Client: The target is the potassium transporter TrkA from Actinomycetota, possibly a single domain of it: MSEIEETVLPGVGVRHDFMSRGGRRVGVVSHASGRRDLLVYDTRDPDAVRASVELTVDEARTVADLLGGLTIIEHLGQVQQRIEGLAIEWLPLPESFQSTTIGDGEYRKRTGVSIVAIIRGHTTVPGPGPDEELEPGDVVVGVGSAESMERLRELLGI

The starting design is a 72-residue minibinder: SLLEEFRAMLLGGPGVPVREFSQEEYEELIKEIEEEIKKTDDPNMKKHYDGVLEIAKFLYENPYAQRYFFNN

Folding the sequences together gives this model.
């Protein structure tokens, strides 16, 4: 694991950098406002910034969700066979499903299953919040016990 | 214990409360899991706790990921 370097940038914020396994340094500048700059450094000169992308608070959250949600789902898939009772399932919602938000459905409270992603066509929504809608044709990625998953299937009409 | 709480949040049934663990709580949790692995002679339970340990370490190293399990 590459070590993360922290550099205070007076009047700007804090920059965190690390070297990827591919040899390209990647960095993030965290501004006091909450804004983030994503930095990609030059391959031949890892101290030279090749590209910088300014992200709003919401855009930075989107990038983090995309990177983190896909990583955790992949990691869970690798270890689920070792954890007795753990199930990860991709649950297609039927055409008869009545659209509702995750919050209104209270799925974790009612079943014990965490909805960790929604797959909608070619788009994946990792870590969906309570305001996210579930619609017919979505694929819900759920994590929980096998018994809880049965409760979720019954609730979803699957 | 933190281990019982963590497993309940991951595998529990309806109505099990959830919360995010602090970094200090993950450090304690990891120690607790490692002790269970040492005490356990059953290969299946060692395998189980190894898997739980791997997830706990992942969430300790990536605290942003807790919201996928523990925030609705």
């Amino acid at each position: 694991m590459s070590e993360i370097e922290e550099t205070v940038l007076p009047g700007v914020g804090v920059r965190h950098d690390f070297m990827s396994r591919g040899g390209r340094r990647v960095g993030v500048v965290s501004h006091a406002s909450g804004r983030r700059d994503l930095l990609v450094y030059d391959t031949r000169d890892p101290d030279a910034v090749r590209a910088s992308v300014e992200l709003t608070v919401d855009e930075a959250r989107t990038v983090a969700d995309l990177l983190g949600g896909l990583t955790i789902i992949e990691h869970l898939g690798q270890v689920q066979q070792r954890i007795e009772g753990l199930a990860i399932e991709w649950l297609p919602l039927p055409e008869s499903f009545q659209s509702t938000t995750i919050g209104d459905g209270e799925y974790r409270k009612r079943t014990g299953v965490s909805i960790v992603a929604i797959i909608r066509g070619h788009t994946t929504v990792p870590g969906p919040g309570p305001d996210e809608e579930l619609e017919p044709g979505d694929v819900v990625v759920g994590v929980g016990s096998a018994e809880s998953m049965e409760r979720l299937r019954e609730l979803l009409g699957i | 214990s933190l281990l019982e709480e963590f497993r309940a949040m991951l595998l529990g049934g309806p109505g099990v409360p959830v919360r995010e663990f602090s970094q200090e709580e993950y450090e304690e949790l990891i120690k607790e899991i490692e002790e269970e692995i040492k005490k356990t002679d059953d290969p299946n339970m060692k395998k189980h706790y190894d898997g739980v340990l791997e997830i706990a370490k992942f969430l300790y190293e990536n605290p942003y990921a807790q919201r996928y399990f523990f925030n609705n």

How does it sit on the target?

Consultant: All the structures and outcomes here are computed predictions, and none is an experimental measurement.

The binder's third helix lays Val52, Ile55 and Phe58 along a largely nonpolar target surface that includes Ile72, Leu76, Val79 and Ile83, while its Glu54 forms a salt bridge with target Arg82. From the fourth helix, Tyr68 hydrogen-bonds to target Asp65, and Phe69 rests against target Ile72, Leu76 and Val143. The first helix and the following loop add backbone hydrogen bonds to target Arg108, Lys109 and Ser148.

Each design is compared with the incumbent, meaning the best one so far.

Client: What happens with Val18 to Ile, in the binder's loop after the first helix?

Consultant: It is predicted to be harmful, so Val18 stays. Valine lies against target Arg108, whereas with isoleucine the binder has no reliable placement on the target. The extra carbon may not fit, but there are no trustworthy new contacts to confirm that.

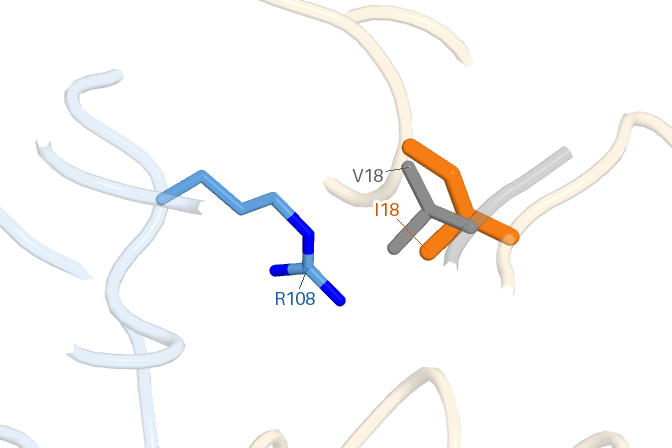
Val18 to Ile near target Arg108, with the old side chain gray, the new one orange and the target's residues blue. These views use one predicted model apiece and draw its polar contacts as dashes; the text follows the consensus of the predictions, so the two can differ.

Client: And Phe69 to Leu, in the fourth helix?

Consultant: This is computed to be favorable, and the design becomes the incumbent. Leucine keeps the backbone hydrogen bond to target Ser114 and the packing against Val143, but no longer reaches Ile72 or Leu76. Binder Glu54 also stops packing against target His75. These losses do not explain the gain, though a smaller nonpolar side chain may settle more easily than the ring.

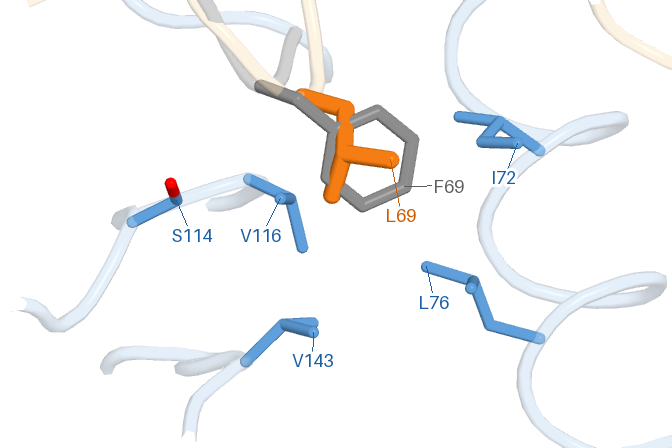
Phe69 to Leu among target Ile72, Leu76, Ser114, Val116 and Val143.

Client: What about Tyr64 to His, in the same helix?

Consultant: Predicted binding is about the same, and the substitution is not kept. Tyrosine touches target Gly68, while histidine finds no lasting partner, which suggests that this contact contributes little.

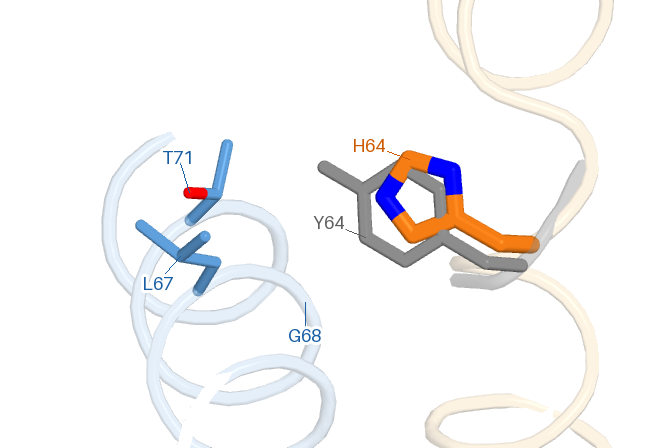
Tyr64 to His beside target Leu67, Gly68 and Thr71.

Client: How does Gly51 to Leu fare, in the third helix?

Consultant: It is predicted to weaken binding greatly, so glycine remains. Gly51 only grazes target Val79, Arg82 and Ile83, and with leucine no dependable bound arrangement emerges. Having no side chain probably lets the helix approach closely here, and a bulky group would push the surfaces apart.

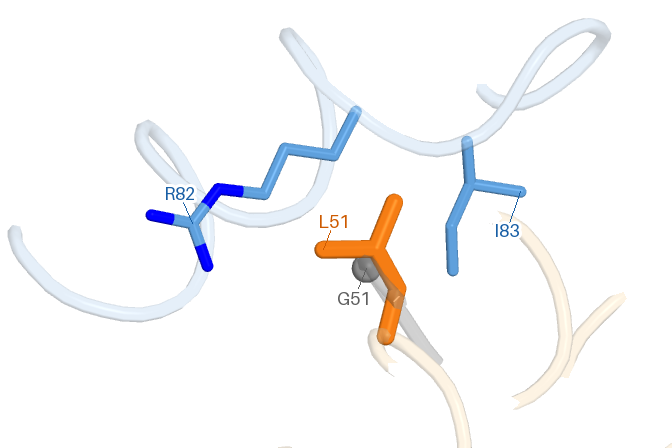
Gly51 to Leu with target Arg82 and Ile83.

Client: What does Tyr68 to Leu do, in the fourth helix?

Consultant: The computed effect is neutral, leaving the incumbent in place. Tyrosine hydrogen-bonds to target Asp65 and to the backbone of Ala64 and Asp65. Leucine gives up those bonds and the contacts with target Gly68 and Ile72, yet still lies against Asp65, Gly69 and Gly127. The hydrogen bonds therefore look dispensable, perhaps because water can satisfy the same groups.

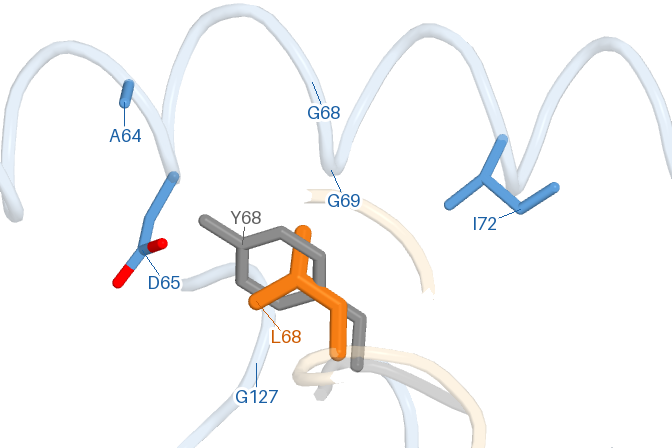
Tyr68 to Leu near target Ala64, Asp65, Gly69, Ile72 and Gly127.

Client: And Val16 to Glu, in the loop after the first helix?

Consultant: It is predicted to be harmless but no help, and Val16 is retained. Valine has no persistent target contact, and glutamate merely brushes target Arg108. Opposite charges attract, but so glancing an approach seems to offer little.

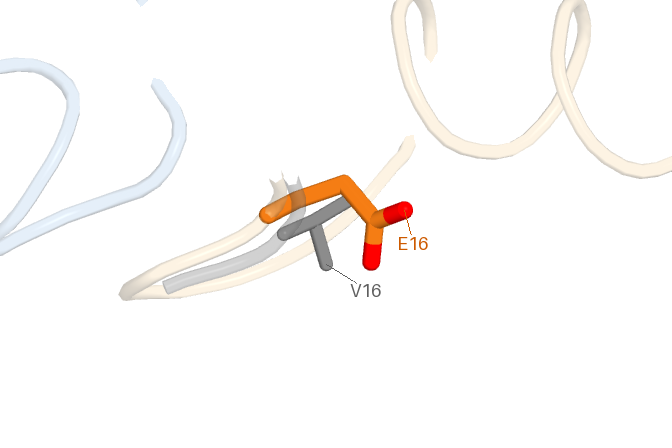
Val16 to Glu, with no target residue close enough to be drawn.

Client: What comes of His48 to Tyr, in the third helix?

Consultant: Binding is predicted to hold about level, so histidine stays. Both rings meet target Ile83, but the hydrogen bonds to the backbone of target Arg82 and Glu84 disappear. Elsewhere, binder Glu54 gains a hydrogen bond to target His75, while binder Tyr64 and Tyr68 leave target Gly68. The gains and losses may offset each other.

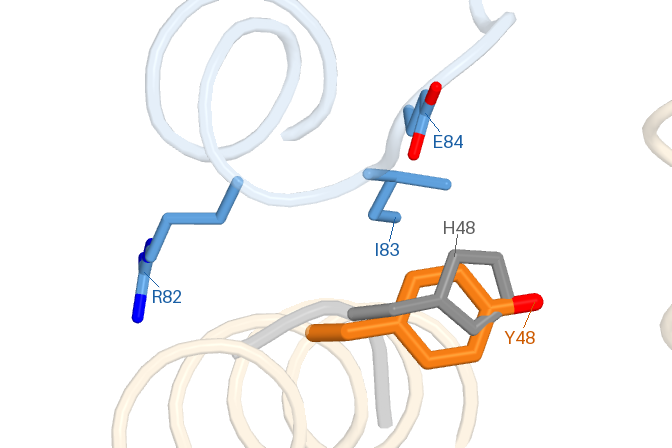
His48 to Tyr alongside target Arg82, Ile83 and Glu84.

Client: How about Val52 to Met, one turn further along?

Consultant: This design is computed to be neutral and is not carried forward. Either side chain rests on target Ile83. Other contacts shift: for example, binder Leu11 gains a backbone hydrogen bond with target Ser145, while binder Gly12 loses its bond to target Ser148 and binder Ile55 leaves target Ile83. The longer side chain seems to be accommodated without net benefit.

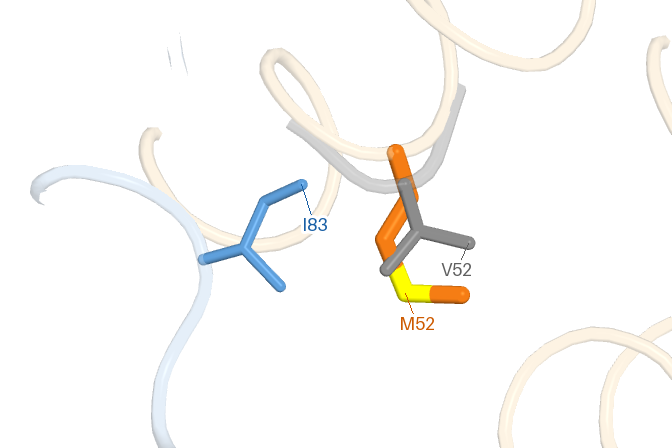
Val52 to Met next to target Ile83.

Client: And Phe58 to Ser, also in the third helix?

Consultant: The substitution is predicted to be harmless, with no gain to displace the incumbent. The ring's packing against target Thr71, Ile72 and His75 gives way to a hydrogen bond with His75, and the surrounding contacts shift as they do with Met52. The polar bond may compensate, or the ring may matter less than its size suggests.

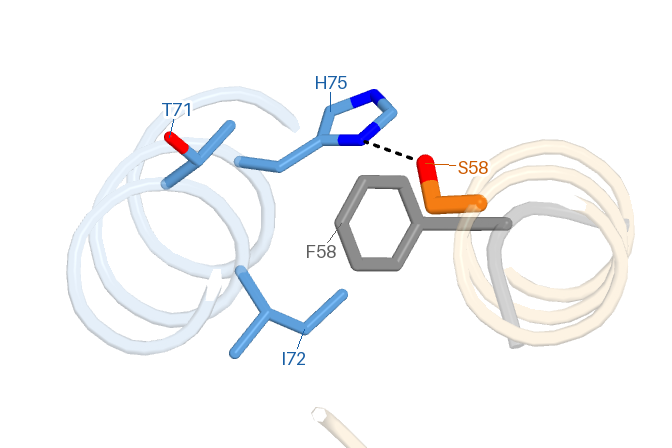
Phe58 to Ser with target Thr71, Ile72 and His75.

Client: What is the effect of Lys47 to Ile, earlier in that helix?

Consultant: Predicted binding hardly moves, and Lys47 stays. Both residues lean on target Arg82, so the contact probably relies on the hydrocarbon part of the side chain. Removing a positive charge beside that arginine brings no evident advantage.

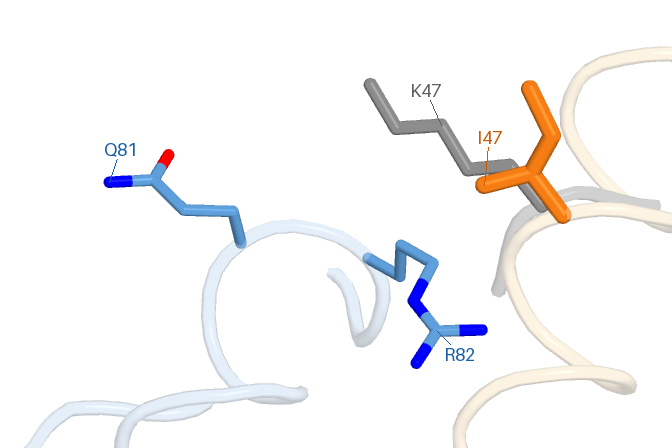
Lys47 to Ile beside target Gln81 and Arg82.

Client: What about Arg7 to Gln, in the first helix?

Consultant: It is computed to be neutral and is not adopted. Neither residue engages the target consistently, which is probably why the lost charge makes little difference.

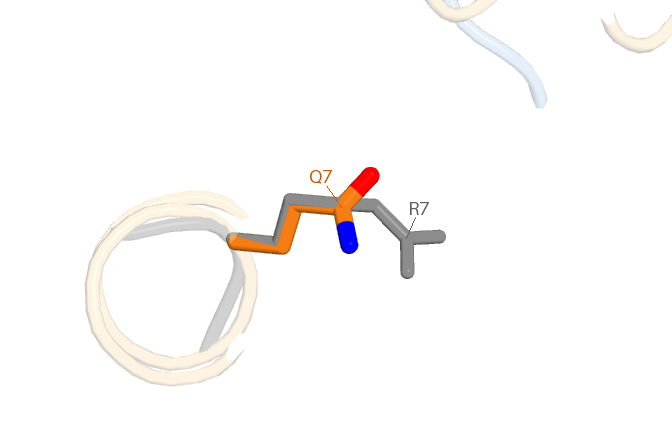
Arg7 to Gln, with no target residue near enough to show.

Client: How does Tyr68 to Ile fare, in the fourth helix?

Consultant: It is predicted to strengthen binding, and Ile68 joins Leu69 in the incumbent. Isoleucine drops tyrosine's hydrogen bonds and its contact with target Gly68, but keeps target Asp65, Gly69, Ile72 and Gly127 and adds Val116. Leucine at this position reaches neither target Ile72 nor Val116, so the advantage plausibly comes from shape: isoleucine branches closer to the backbone and appears to fit this nonpolar patch better.

Binder Glu54 also gains a hydrogen bond to target His75, while binder Arg67 comes near target Arg61, a potentially repulsive pairing.

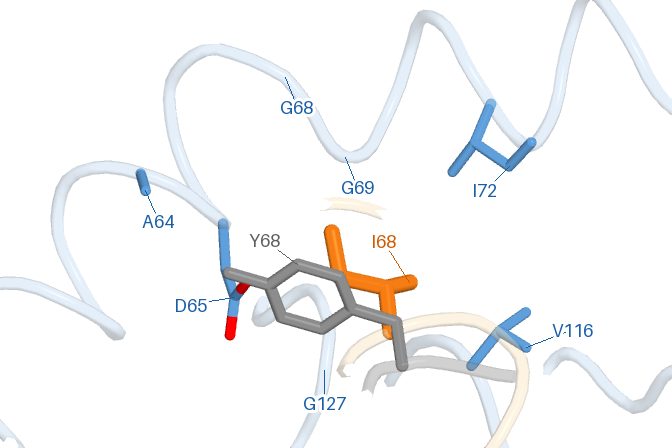
Tyr68 to Ile among target Asp65, Gly69, Ile72, Val116 and Gly127.

Client: And Tyr64 to Ala, a turn earlier?

Consultant: Computed binding is essentially unchanged, so the incumbent keeps tyrosine. Here the ring only skims target Ala64, and alanine makes no stable contact. Together with the histidine result, this suggests that the interface depends little on this side chain.

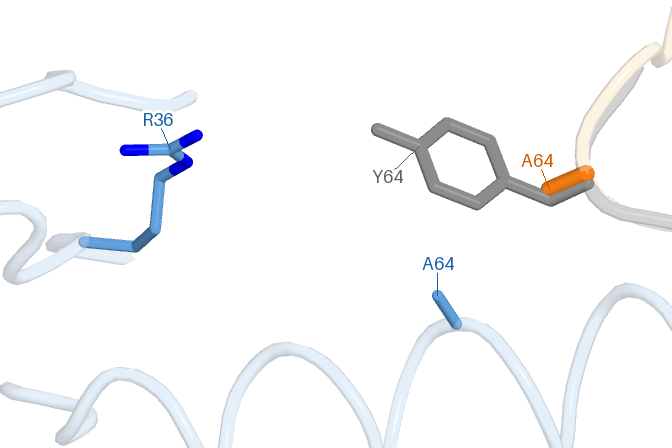
Tyr64 to Ala near target Arg36 and Ala64.

Client: What happens with Glu54 to Asp, in the third helix?

Consultant: This is predicted to be helpful, and Asp54 is carried forward. Though shorter by one carbon, aspartate preserves the hydrogen bond to target His75, the packing against Val79 and the salt bridge with Arg82. Binder Asp50 now also forms a salt bridge with that arginine, while binder His48 loses its packing against target Ile83. The shorter acid may hold the arginine where both carboxylates can reach it.

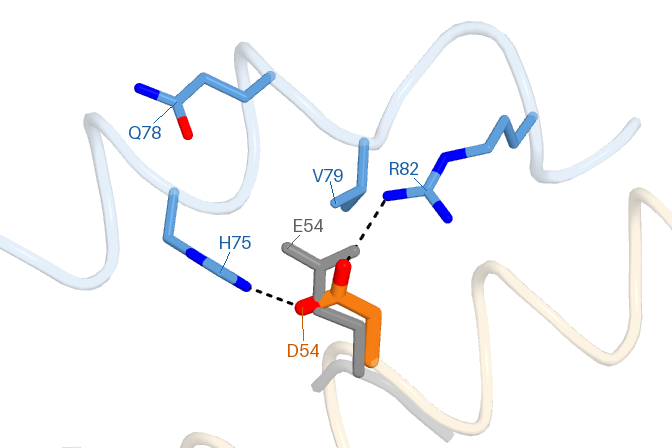
Glu54 to Asp with target His75, Gln78, Val79 and Arg82.

Client: And at its neighbor, Ile55 to Leu?

Consultant: The result is computed to be favorable, making this design the incumbent. Leucine stays against target Leu76 and Ile83 and lets go of Val79. Meanwhile, binder Leu10 and His48 pick up packing against target Ile83, and His48 also meets target Glu84. Moving the side-chain branch outward may let these residues close in, and leucine's greater preference for helices could contribute too.

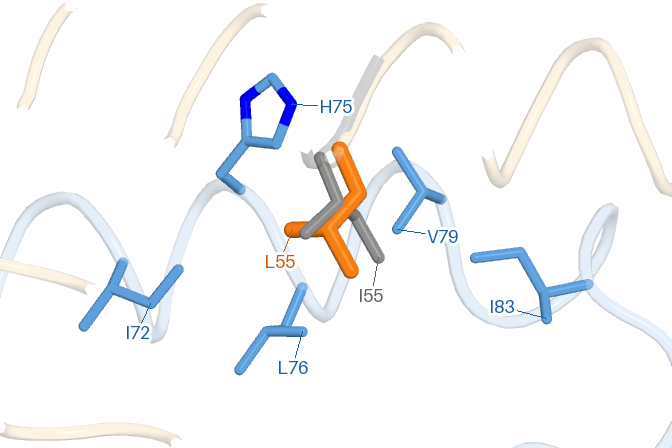
Ile55 to Leu among target Ile72, His75, Leu76, Val79 and Ile83.

Client: What does Asp54 to Gly do, in the same helix?

Consultant: It is computed to be unfavorable, so Asp54 remains. Glycine hydrogen-bonds to target His75 through its backbone, but loses the salt bridge with Arg82 and the packing against Val79 and Arg82. Binder Arg67 also comes to rest against target Arg61. Losing the acidic side chain is the likely cost, and glycine may loosen the helix as well.

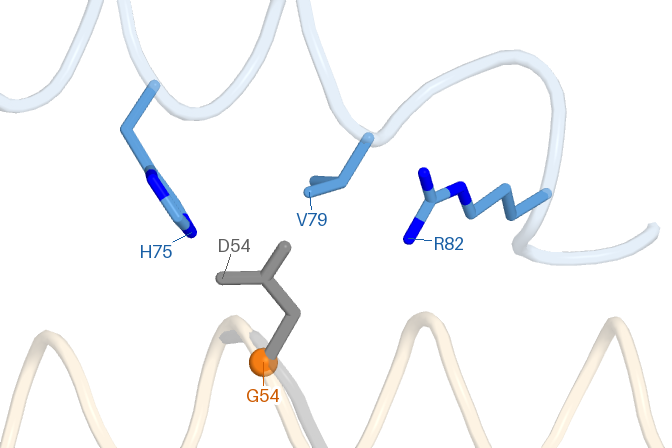
Asp54 to Gly beside target His75, Val79 and Arg82.

Client: Which design is best overall?

Consultant: The one combining Phe69 to Leu, Tyr68 to Ile, Glu54 to Asp and Ile55 to Leu. It is computed to be far more favorable than the start, and its interface is predicted with confidence.

Its sequence is: SLLEEFRAMLLGGPGVPVREFSQEEYEELIKEIEEEIKKTDDPNMKKHYDGVLDLAKFLYENPYAQRILFNN

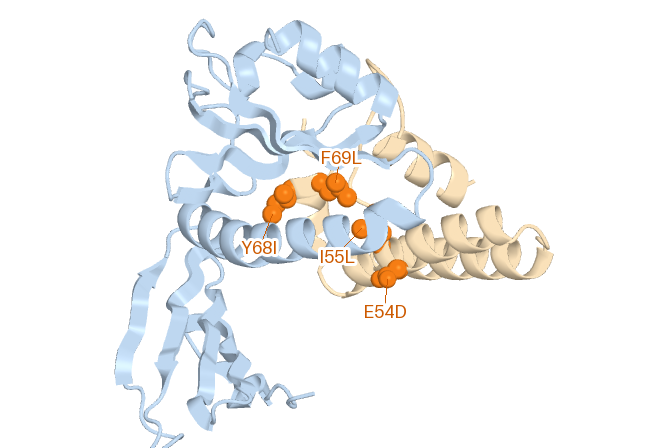
The whole final complex, with the target pale blue, the binder pale orange and the side chains that differ from the start as orange spheres.

Client: So what does this target want from a binder?

Consultant: The predictions favor well-fitted aliphatic side chains on the third and fourth helices: Leu55 against target Leu76 and Ile83, Ile68 against target Ile72 and Val116, and Leu69 against target Val143. Shape seems to count for more than size, since leucine and isoleucine are not interchangeable at binder positions 55 and 68.

They also favor a short acid at binder position 54, reaching target His75 and sharing target Arg82 with binder Asp50. Backbone hydrogen bonds from binder Gly12, Gly15 and Leu69 accompany that packing. The substitutions tried at binder positions 7, 16, 47, 48, 52, 58 and 64 make little predicted difference, even where they remove contacts.

The predictions argue against replacing binder Val18 with isoleucine, against stripping the side chain from position 54, and above all against a bulky residue such as leucine at position 51, where they favor keeping glycine.